Binding of nanobody mutants to Hsp15

The target is heat shock protein Hsp15 from Alphaproteobacteria.

Target sequence: MAEERQRIDKWLWFARVVKTRPLAQALAESGKVRVNGRKIDAAAQPVRIGDVLTIGIAGRVRILEVAGFAERRGSHPEAIRLYVDRSPTPEPAPEDEES

Starting nanobody, numbered sequentially along its chain: EVQLVESGGGLVQAGGSLRLFCAASGFTVSNALMAWLRQAPGKRREWVAYIIDENLINYADSVRDRFTISRDNAKNTVSLQMNSLKPEDTAIYFCAAAENFDFRRRSRIKLFDHWGQGTQVTVSS

In silico complex, binder last:
């Protein structure tokens, strides 16, 4: 099996992490992204299946494991298949649900 | 030997501010996920904020926009600036560190390797 790689800026856009390709490029170059714990600064940085991305966006942190690649920015259901969301919940309120 | 020592707690009126400090020794804070947690009387311990680096910071929704976590790598400290304090912020605040955190295994029982003893924050109405 050949290993597949994809530029992180394309992947971020296809996975709908950002709304536009220029924003994906800007995010990848911003210093707000780590791949497997290592900070990156290049939009062309390749990612592979199983890589864990830590992303600072919109005042929050998302932690996404790369689960697939796409060749286009598809629908939302197609996009969410590209990753597994590993983000911790910021606060597990021990809800009494509606009690 | 690893130590985390919190300071800066106290009594403050609602609407006031406090700044908590966590001094670390035995490891480097810039290499760890550093967090603040709190436990109010009769409540479970809850997560307040964490910092991985200056670009990777997260807050619980209840404190977002009022609290600011930061770190000082030269002093090996982490701080929590708490503004617009409310009585419901009353709790013991703990500093915690994960040197080898792995979010891929978030079901691990013990995320944090090190804990401080806690500092009391009391907000009077």
């Amino acid at each position: 099996m050949a290993e597949e790689r994809q530029r992180i800026d394309k992947w971020l856009w296809f996975a709908r992490v950002v709304k536009t390709r220029p924003l994906a490029q800007a995010l990848a170059e911003s210093g707000k992204v780590r791949v497997n714990g290592r900070k990156i600064d290049a939009a062309a940085q390749p990612v592979r299946i199983g890589d864990v991305l830590t992303i600072g966006i919109a005042g929050r942190v998302r932690i996404l494991e790369v689960a697939g690649f796409a060749e286009r920015r598809g629908s939302h259901p197609e996009a969410i298949r590209l990753y597994v969301d590993r983000s911790p919940t910021p606060e597990p309120a021990p809800e009494d649900e509606e009690s | 030997e690893v130590q985390l020592v919190e300071s800066g707690g106290g009594l403050v009126q609602a609407g006031g501010s406090l700044r908590l400090f966590c001094a670390a020794s035995g490891f480097t804070v810039s290499n760890a996920l550093m967090a603040w947690l709190r436990q109010a009387p009769g409540k479970r311990r809850e997560w307040v904020a964490y910092i991985i680096d200056e670009n990777l910071i997260n807050y619980a929704d209840s404190v977002r926009d009022r609290f600011t976590i930061s770190r000082d790598n030269a002093k090996n400290t982490v701080s929590l600036q708490m503004n617009s304090l409310k009585p419901e912020d009353t709790a013991i605040y703990f500093c915690a560190a994960a040197e080898n955190f792995d979010f891929r295994r978030r079901s691990r029982i013990k995320l944090f390797d090190h804990w401080g003893q806690g500092t009391q924050v009391t907000v009077s109405s």

All structures and binding changes here are computational predictions, not measurements.

1. Problem: State whether Glu54→Asp/Asn55→Asp, in CDR2 of the starting binder, is favourable or unfavourable for predicted binding. Solution: Strongly unfavourable. Asn55 originally lies against target Gly31 and Lys32 and hydrogen-bonds to the Gly31 backbone, while Glu54 has no lasting contact. The mutant cannot be placed reliably on the target. Aspartate lacks asparagine's hydrogen-bond donor, a plausible cause, though the mutations are not tested separately. The starting design remains the reference, meaning the best design so far.

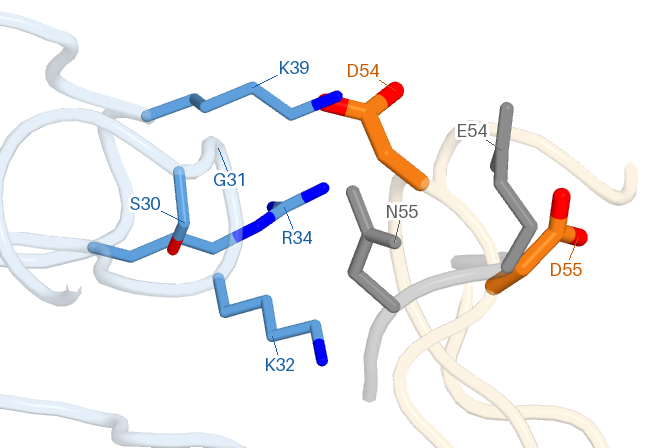
Glu54→Asp/Asn55→Asp overlaid on the earlier pose near target Gly31, Lys32 and Arg34, with old side chains gray, new ones orange and target residues blue. Here and below, any dashes link polar atoms that lie close in one sampled model; the text goes by what most predictions agree on, which may be fewer bonds.

2. Problem: Say we engineer Leu56→Met/Arg106→Ile into the binder. Gain, loss, or no real change in binding? Solution: A large predicted loss. In the reference, CDR2's Leu56 nestles against target strand residues Arg34, Thr54, Ile55 and Val61, and CDR3's Arg106 rests on target Arg86 despite their like charges. No dependable binding geometry emerges for the mutant. Methionine may fit the strand surface less well than branched leucine, but either mutation could contribute.

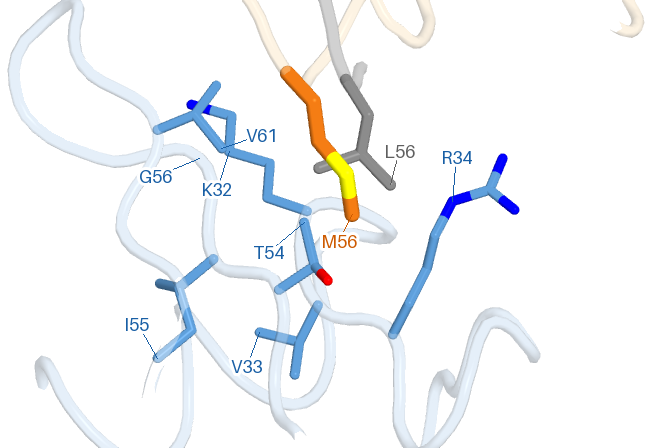
Leu56→Met beside target Arg34, Thr54, Ile55 and Val61.

3. Problem: If Leu56→Phe is made, would you call the result a stronger or weaker binder? Solution: Much weaker, by prediction. Replacing this leucine alone leaves the model without a convincing complex. Phenylalanine is also hydrophobic, so the patch around target Thr54 and Val61 probably selects for shape and accommodates a broad, rigid ring poorly.

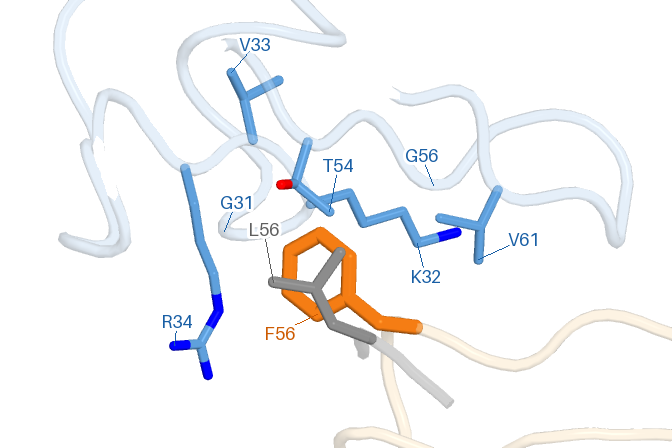
Leu56→Phe beside target Arg34, Thr54 and Val61.

4. Problem: What is your best estimate of whether Arg105→Ile/Arg106→Glu strengthens, weakens or preserves binding? Solution: Preserves it, by this prediction, and the reference stays. In CDR3, Arg105 has no persistent partner, while Arg106 lies against target Arg86. The mutant shifts position, and both new residues only graze Arg86. Glutamate removes the like-charge pairing but forms no salt bridge, so lost packing may offset any relief from repulsion.

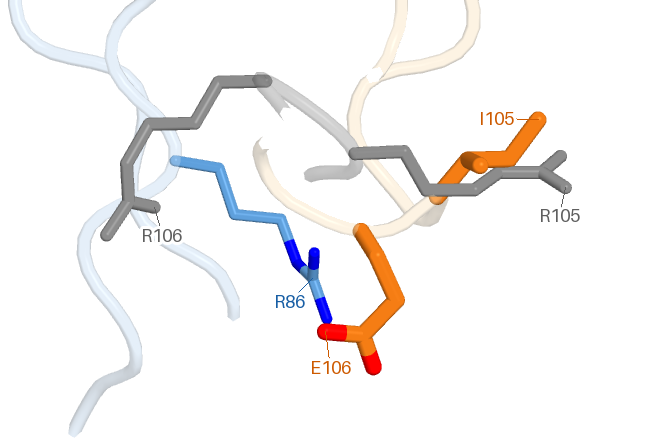
Arg105→Ile/Arg106→Glu near target Arg86, with the old binder overlaid on the new pose.

5. Problem: Answer with up, down, or flat: how does the Asn58→Asp mutant affect binding? Solution: Sharply up in the model. CDR2's Asn58 simply leans on target Val61. Asp58 keeps that contact, hydrogen-bonds to the Val61 backbone, and both packs and forms a salt bridge with target Arg60. A negative charge on a side chain of nearly unchanged size appears well suited to this strand. The mutant becomes the reference.

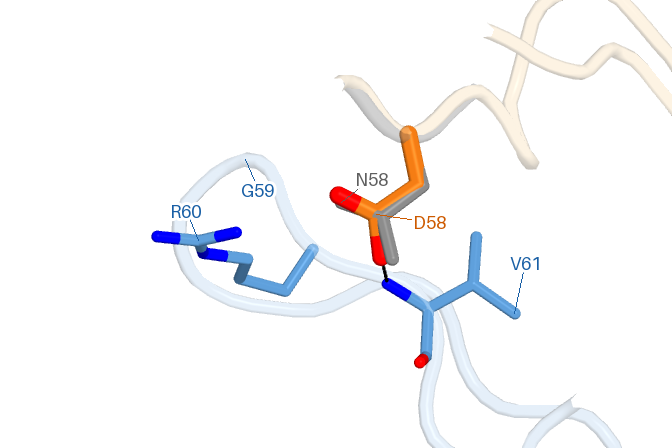
Asn58→Asp near target Gly59, Arg60 and Val61, with the old binder overlaid on the new pose.

6. Problem: For the Asp53→Gly/Phe103→Tyr mutant, indicate the direction of any change in binding. Solution: Downward: predicted binding deteriorates greatly. CDR2's Asp53 forms a salt bridge with target Arg34, and CDR3's Phe103 covers target Val52, Ile63 and Pro88. The mutant has no trustworthy placement. Glycine removes the charge, while tyrosine brings a hydroxyl to a nonpolar patch, and either could be costly.

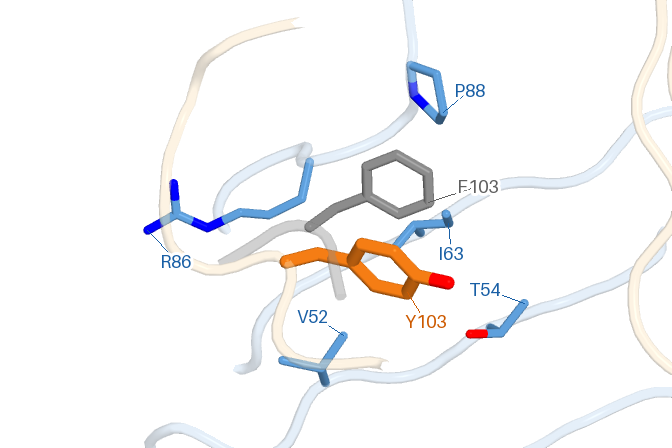
Phe103→Tyr beside target Val52, Ile63 and Pro88.

7. Problem: State whether Arg108→Phe/Asp113→Glu, both in CDR3, is favourable or unfavourable for predicted binding. Solution: Favourable. Arg108 has no stable contact, whereas Phe108 settles against Pro88 in a target loop. Position 113 stays unengaged, and binder Ile52 loses its contact with target Arg34. Aromatic rings often pack well on proline, making Phe108 a plausible contributor, though its effect is not isolated. Both mutations join the reference.

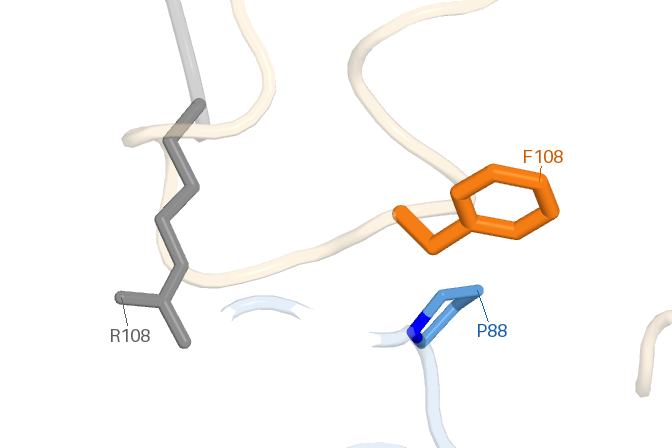
Arg108→Phe near target Pro88, with the old binder overlaid on the new pose.

8. Problem: Say we introduce Asp53→Arg/Ile109→Leu. Gain, loss, or no real change in binding? Solution: A large computed loss. In the reference, Asp53 pairs with target Arg34, while CDR3's Ile109 merely brushes target Pro92. The model finds no reliable arrangement for the mutant. Charge reversal is the likelier cause, since it would put a positive side chain beside Arg34, but Leu109 cannot be cleared of blame.

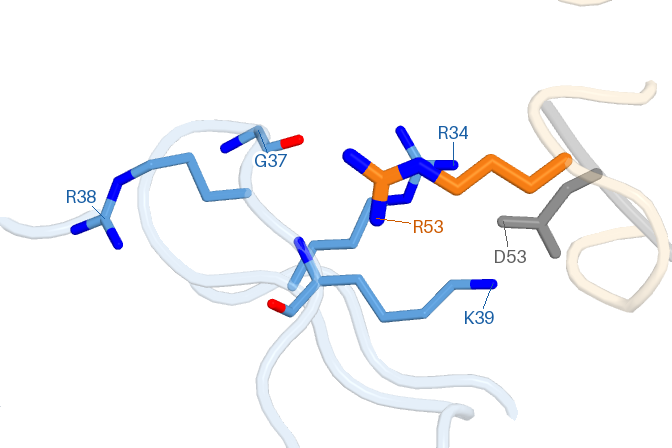
Asp53→Arg overlaid on the earlier pose near target Arg34, Arg38 and Lys39.

9. Problem: If Lys110→Leu is made, would you expect a stronger or weaker binder? Solution: Neither; predicted binding is comparable to before. This CDR3 position has no sustained target contact with either side chain, which probably explains why exchanging a charge for a hydrophobic group matters so little. The reference keeps Lys110.

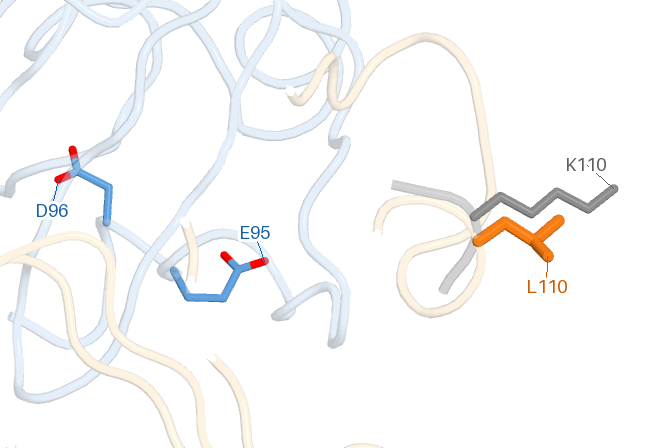
Lys110→Leu shown with target Glu95 and Asp96.

10. Problem: Could you estimate whether Asp58→Trp strengthens, weakens or preserves binding? Solution: Weakens it greatly, by this prediction. In the current reference, Asp58 no longer shows its salt bridge, but still lies against target Arg60 and Val61 and hydrogen-bonds to the Val61 backbone. Tryptophan yields no credible complex. It removes the carboxylate and is probably too bulky for such a close approach.

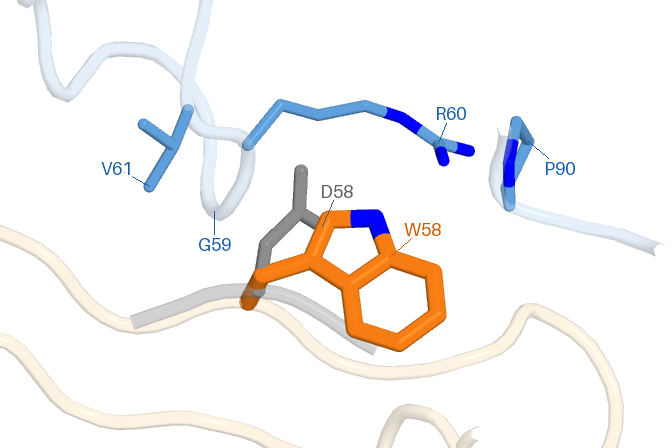
Asp58→Trp beside target Arg60, Val61 and Pro90.

11. Problem: Up, down, or flat: how does Tyr50→Val/Tyr59→Thr, in CDR2, affect binding? Solution: Down in the model. Tyr50 spans target Val61 and Pro88, but Val50 hardly reaches Pro88. Thr59 makes a backbone hydrogen bond to target Arg60, which Tyr59 only skims. The binder shifts: its framework Trp47 trades contacts with target Thr89 and Pro90 for a hydrogen bond to the Pro88 backbone, while its Ile52 and Phe101 meet target Arg34 and Gly37, respectively. Losing the ring at position 50 may outweigh these additions.

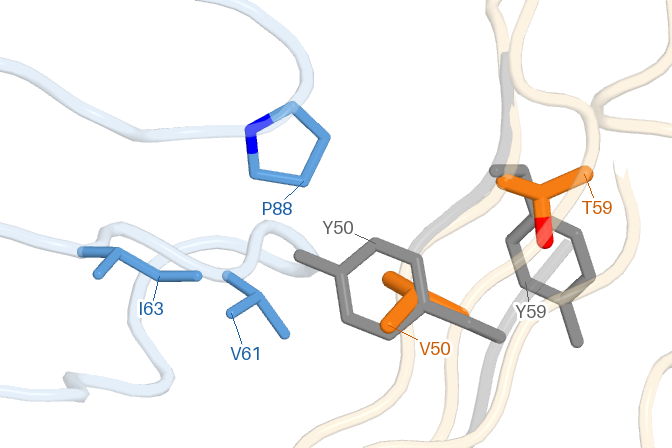
Tyr50→Val/Tyr59→Thr shown with target Val61, Ile63 and Pro88.

12. Problem: For Tyr50→Thr/Asp58→Glu, indicate the direction of any change in binding. Solution: Steeply downward, as computed. Both original residues touch target Val61, and the mutant cannot be positioned with confidence. Threonine probably cannot span the space from Val61 to target Pro88. Glutamate keeps the charge but may be too long for aspartate's hydrogen bond to the target backbone. Their separate costs are unknown.

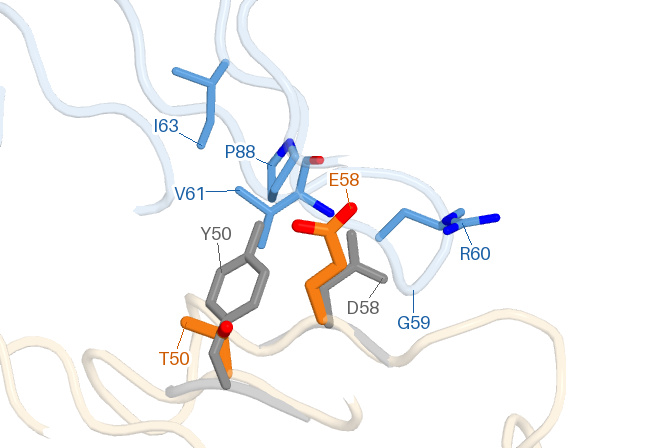
Tyr50→Thr/Asp58→Glu overlaid on the earlier pose near target Arg60, Val61 and Pro88.

13. Problem: State whether Phe101→Tyr/Lys110→Ser, in CDR3, is favourable or unfavourable for predicted binding. Solution: Favourable. Phe101 has no regular partner, while Tyr101 lightly touches target Arg34, and binder Ile52 regains its packing on that arginine. Position 110 remains unengaged. These small contact changes do not clearly explain the gain or assign it to either mutation. Both are carried into the reference.

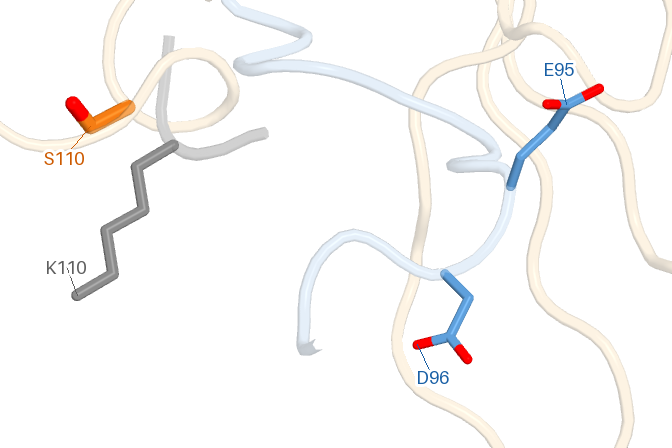
Lys110→Ser shown with target Glu95 and Asp96.

14. Problem: Say we build Asn55→Gly/Leu56→Met into the reference. Gain, loss, or no real change in binding? Solution: A predicted loss. Gly55 gives up the hydrogen bond to target Gly31 and only grazes target Lys32 and Gly56. Met56 keeps target Arg34 and Thr54 and adds Lys32, but leaves Ile55 and Val61. Binder Asp53 gains a salt bridge with target Lys39, apparently too little to replace the hydrogen bond and nonpolar packing.

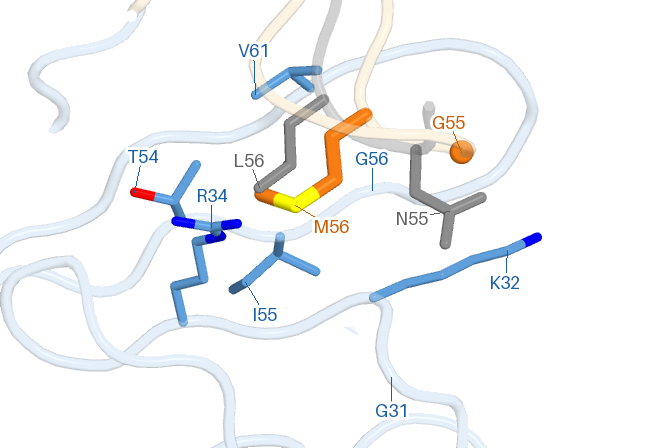
Asn55→Gly/Leu56→Met beside target Gly31, Lys32, Thr54 and Val61.

15. Problem: If Asn55→Asp/Tyr59→Pro is made, is the result a stronger or weaker binder? Solution: Far weaker in the model. Asp55 lacks the hydrogen bond to target Gly31 and scarcely meets Lys32. Position 59 exchanges a glancing contact with target Arg60 for one with target Gly59. Binder Ile52 also separates from target Arg34, and Leu56 from target Ile55. The missing donor, proline's backbone constraint, or both may unsettle CDR2.

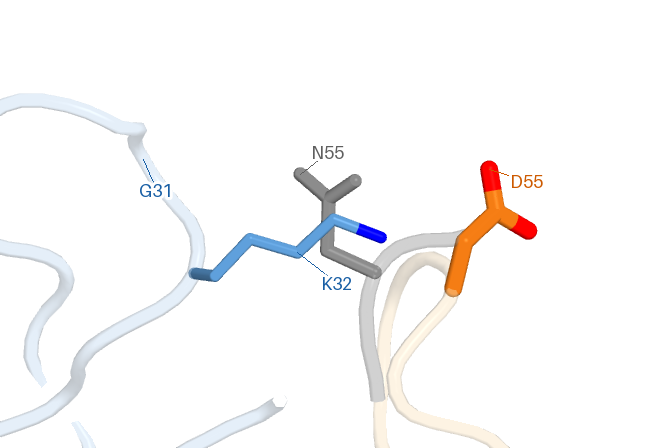
Asn55→Asp beside target Gly31 and Lys32.

16. Problem: Would you estimate that Asp53→Gln/Phe108→Asn strengthens, weakens or preserves binding? Solution: Weakens it severely, by this prediction. Neutral glutamine cannot reproduce Asp53's salt bridge with target Arg34, and small, polar asparagine offers no ring to target Pro88. No well-defined complex results. Both losses may matter, and the outcome agrees with those of the other mutants lacking Asp53.

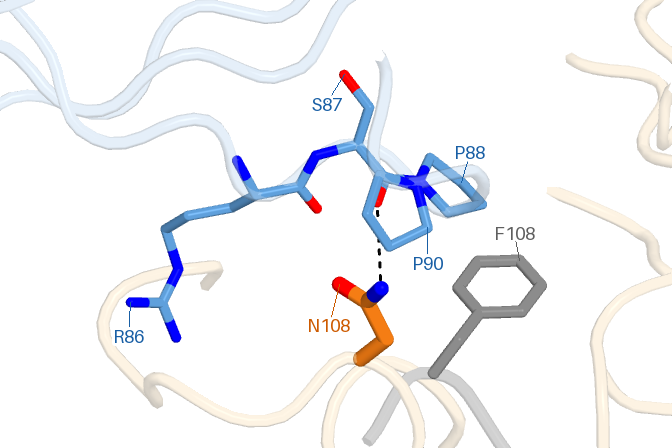
Phe108→Asn beside target Arg86, Pro88 and Pro90.

17. Problem: Answer with up, down, or flat: how does Ile52→Glu/Asp58→Gln affect binding? Solution: Far down, as modelled. In the reference, Ile52 rests on target Arg34 and Asp58 engages target Arg60 and Val61. The mutant's placement is uncertain. Although glutamate could in principle pair with Arg34, it sacrifices a nonpolar side chain, while glutamine makes position 58 longer and uncharged. Either may be responsible.

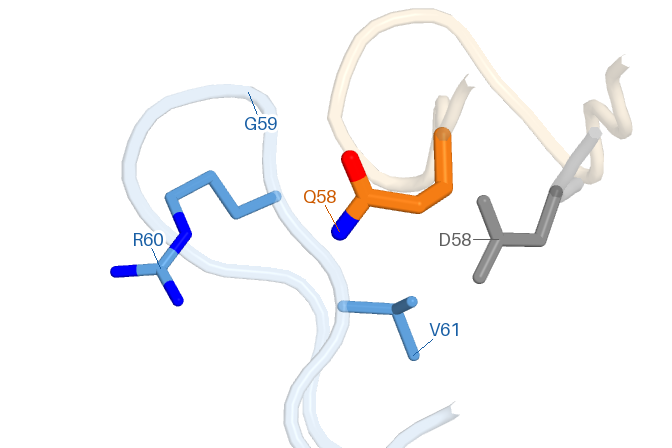
Asp58→Gln beside target Gly59, Arg60 and Val61.

The best design overall is mutant 13, carrying Asn58→Asp/Phe101→Tyr/Arg108→Phe/Lys110→Ser/Asp113→Glu. It is predicted to bind far better than the start, and its interface is modelled with confidence.

Final sequence: EVQLVESGGGLVQAGGSLRLFCAASGFTVSNALMAWLRQAPGKRREWVAYIIDENLIDYADSVRDRFTISRDNAKNTVSLQMNSLKPEDTAIYFCAAAENYDFRRRSFISLFEHWGQGTQVTVSS

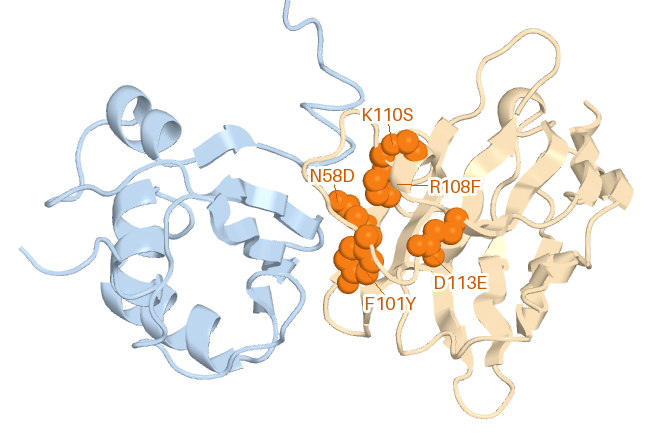
The whole final complex, with the target pale blue, the binder pale orange and side chains that differ from the start as orange spheres.

Against Hsp15, the predictions favour a closely fitted CDR2. The clearest preferences are a short, acidic Asp58 beside target Arg60 and Val61, and a branched, aliphatic Leu56 on the target's strands. Paired mutations also support an acidic Asp53 and nonpolar Ile52 at target Arg34, a hydrogen-bonding Asn55 at target Gly31, and an aromatic Tyr50 across target Val61 and Pro88.

Around this core, the favoured design sets Phe103 on target Val52 and Ile63, Arg104 on target Val52, Glu65 and Arg86, and the rings of Trp47 and Phe108 on target Pro88. In the framework, Asp61 forms a salt bridge with target Arg60, and Arg64 hydrogen-bonds to the backbone of target Gly59. Binder positions 105 and 110 appear more tolerant. The predictions argue against bulky rings at 56 or 58 and, less directly, against lengthening residue 58, placing methionine at 56, shrinking residue 50, or removing the charge at 53 or the amide at 55.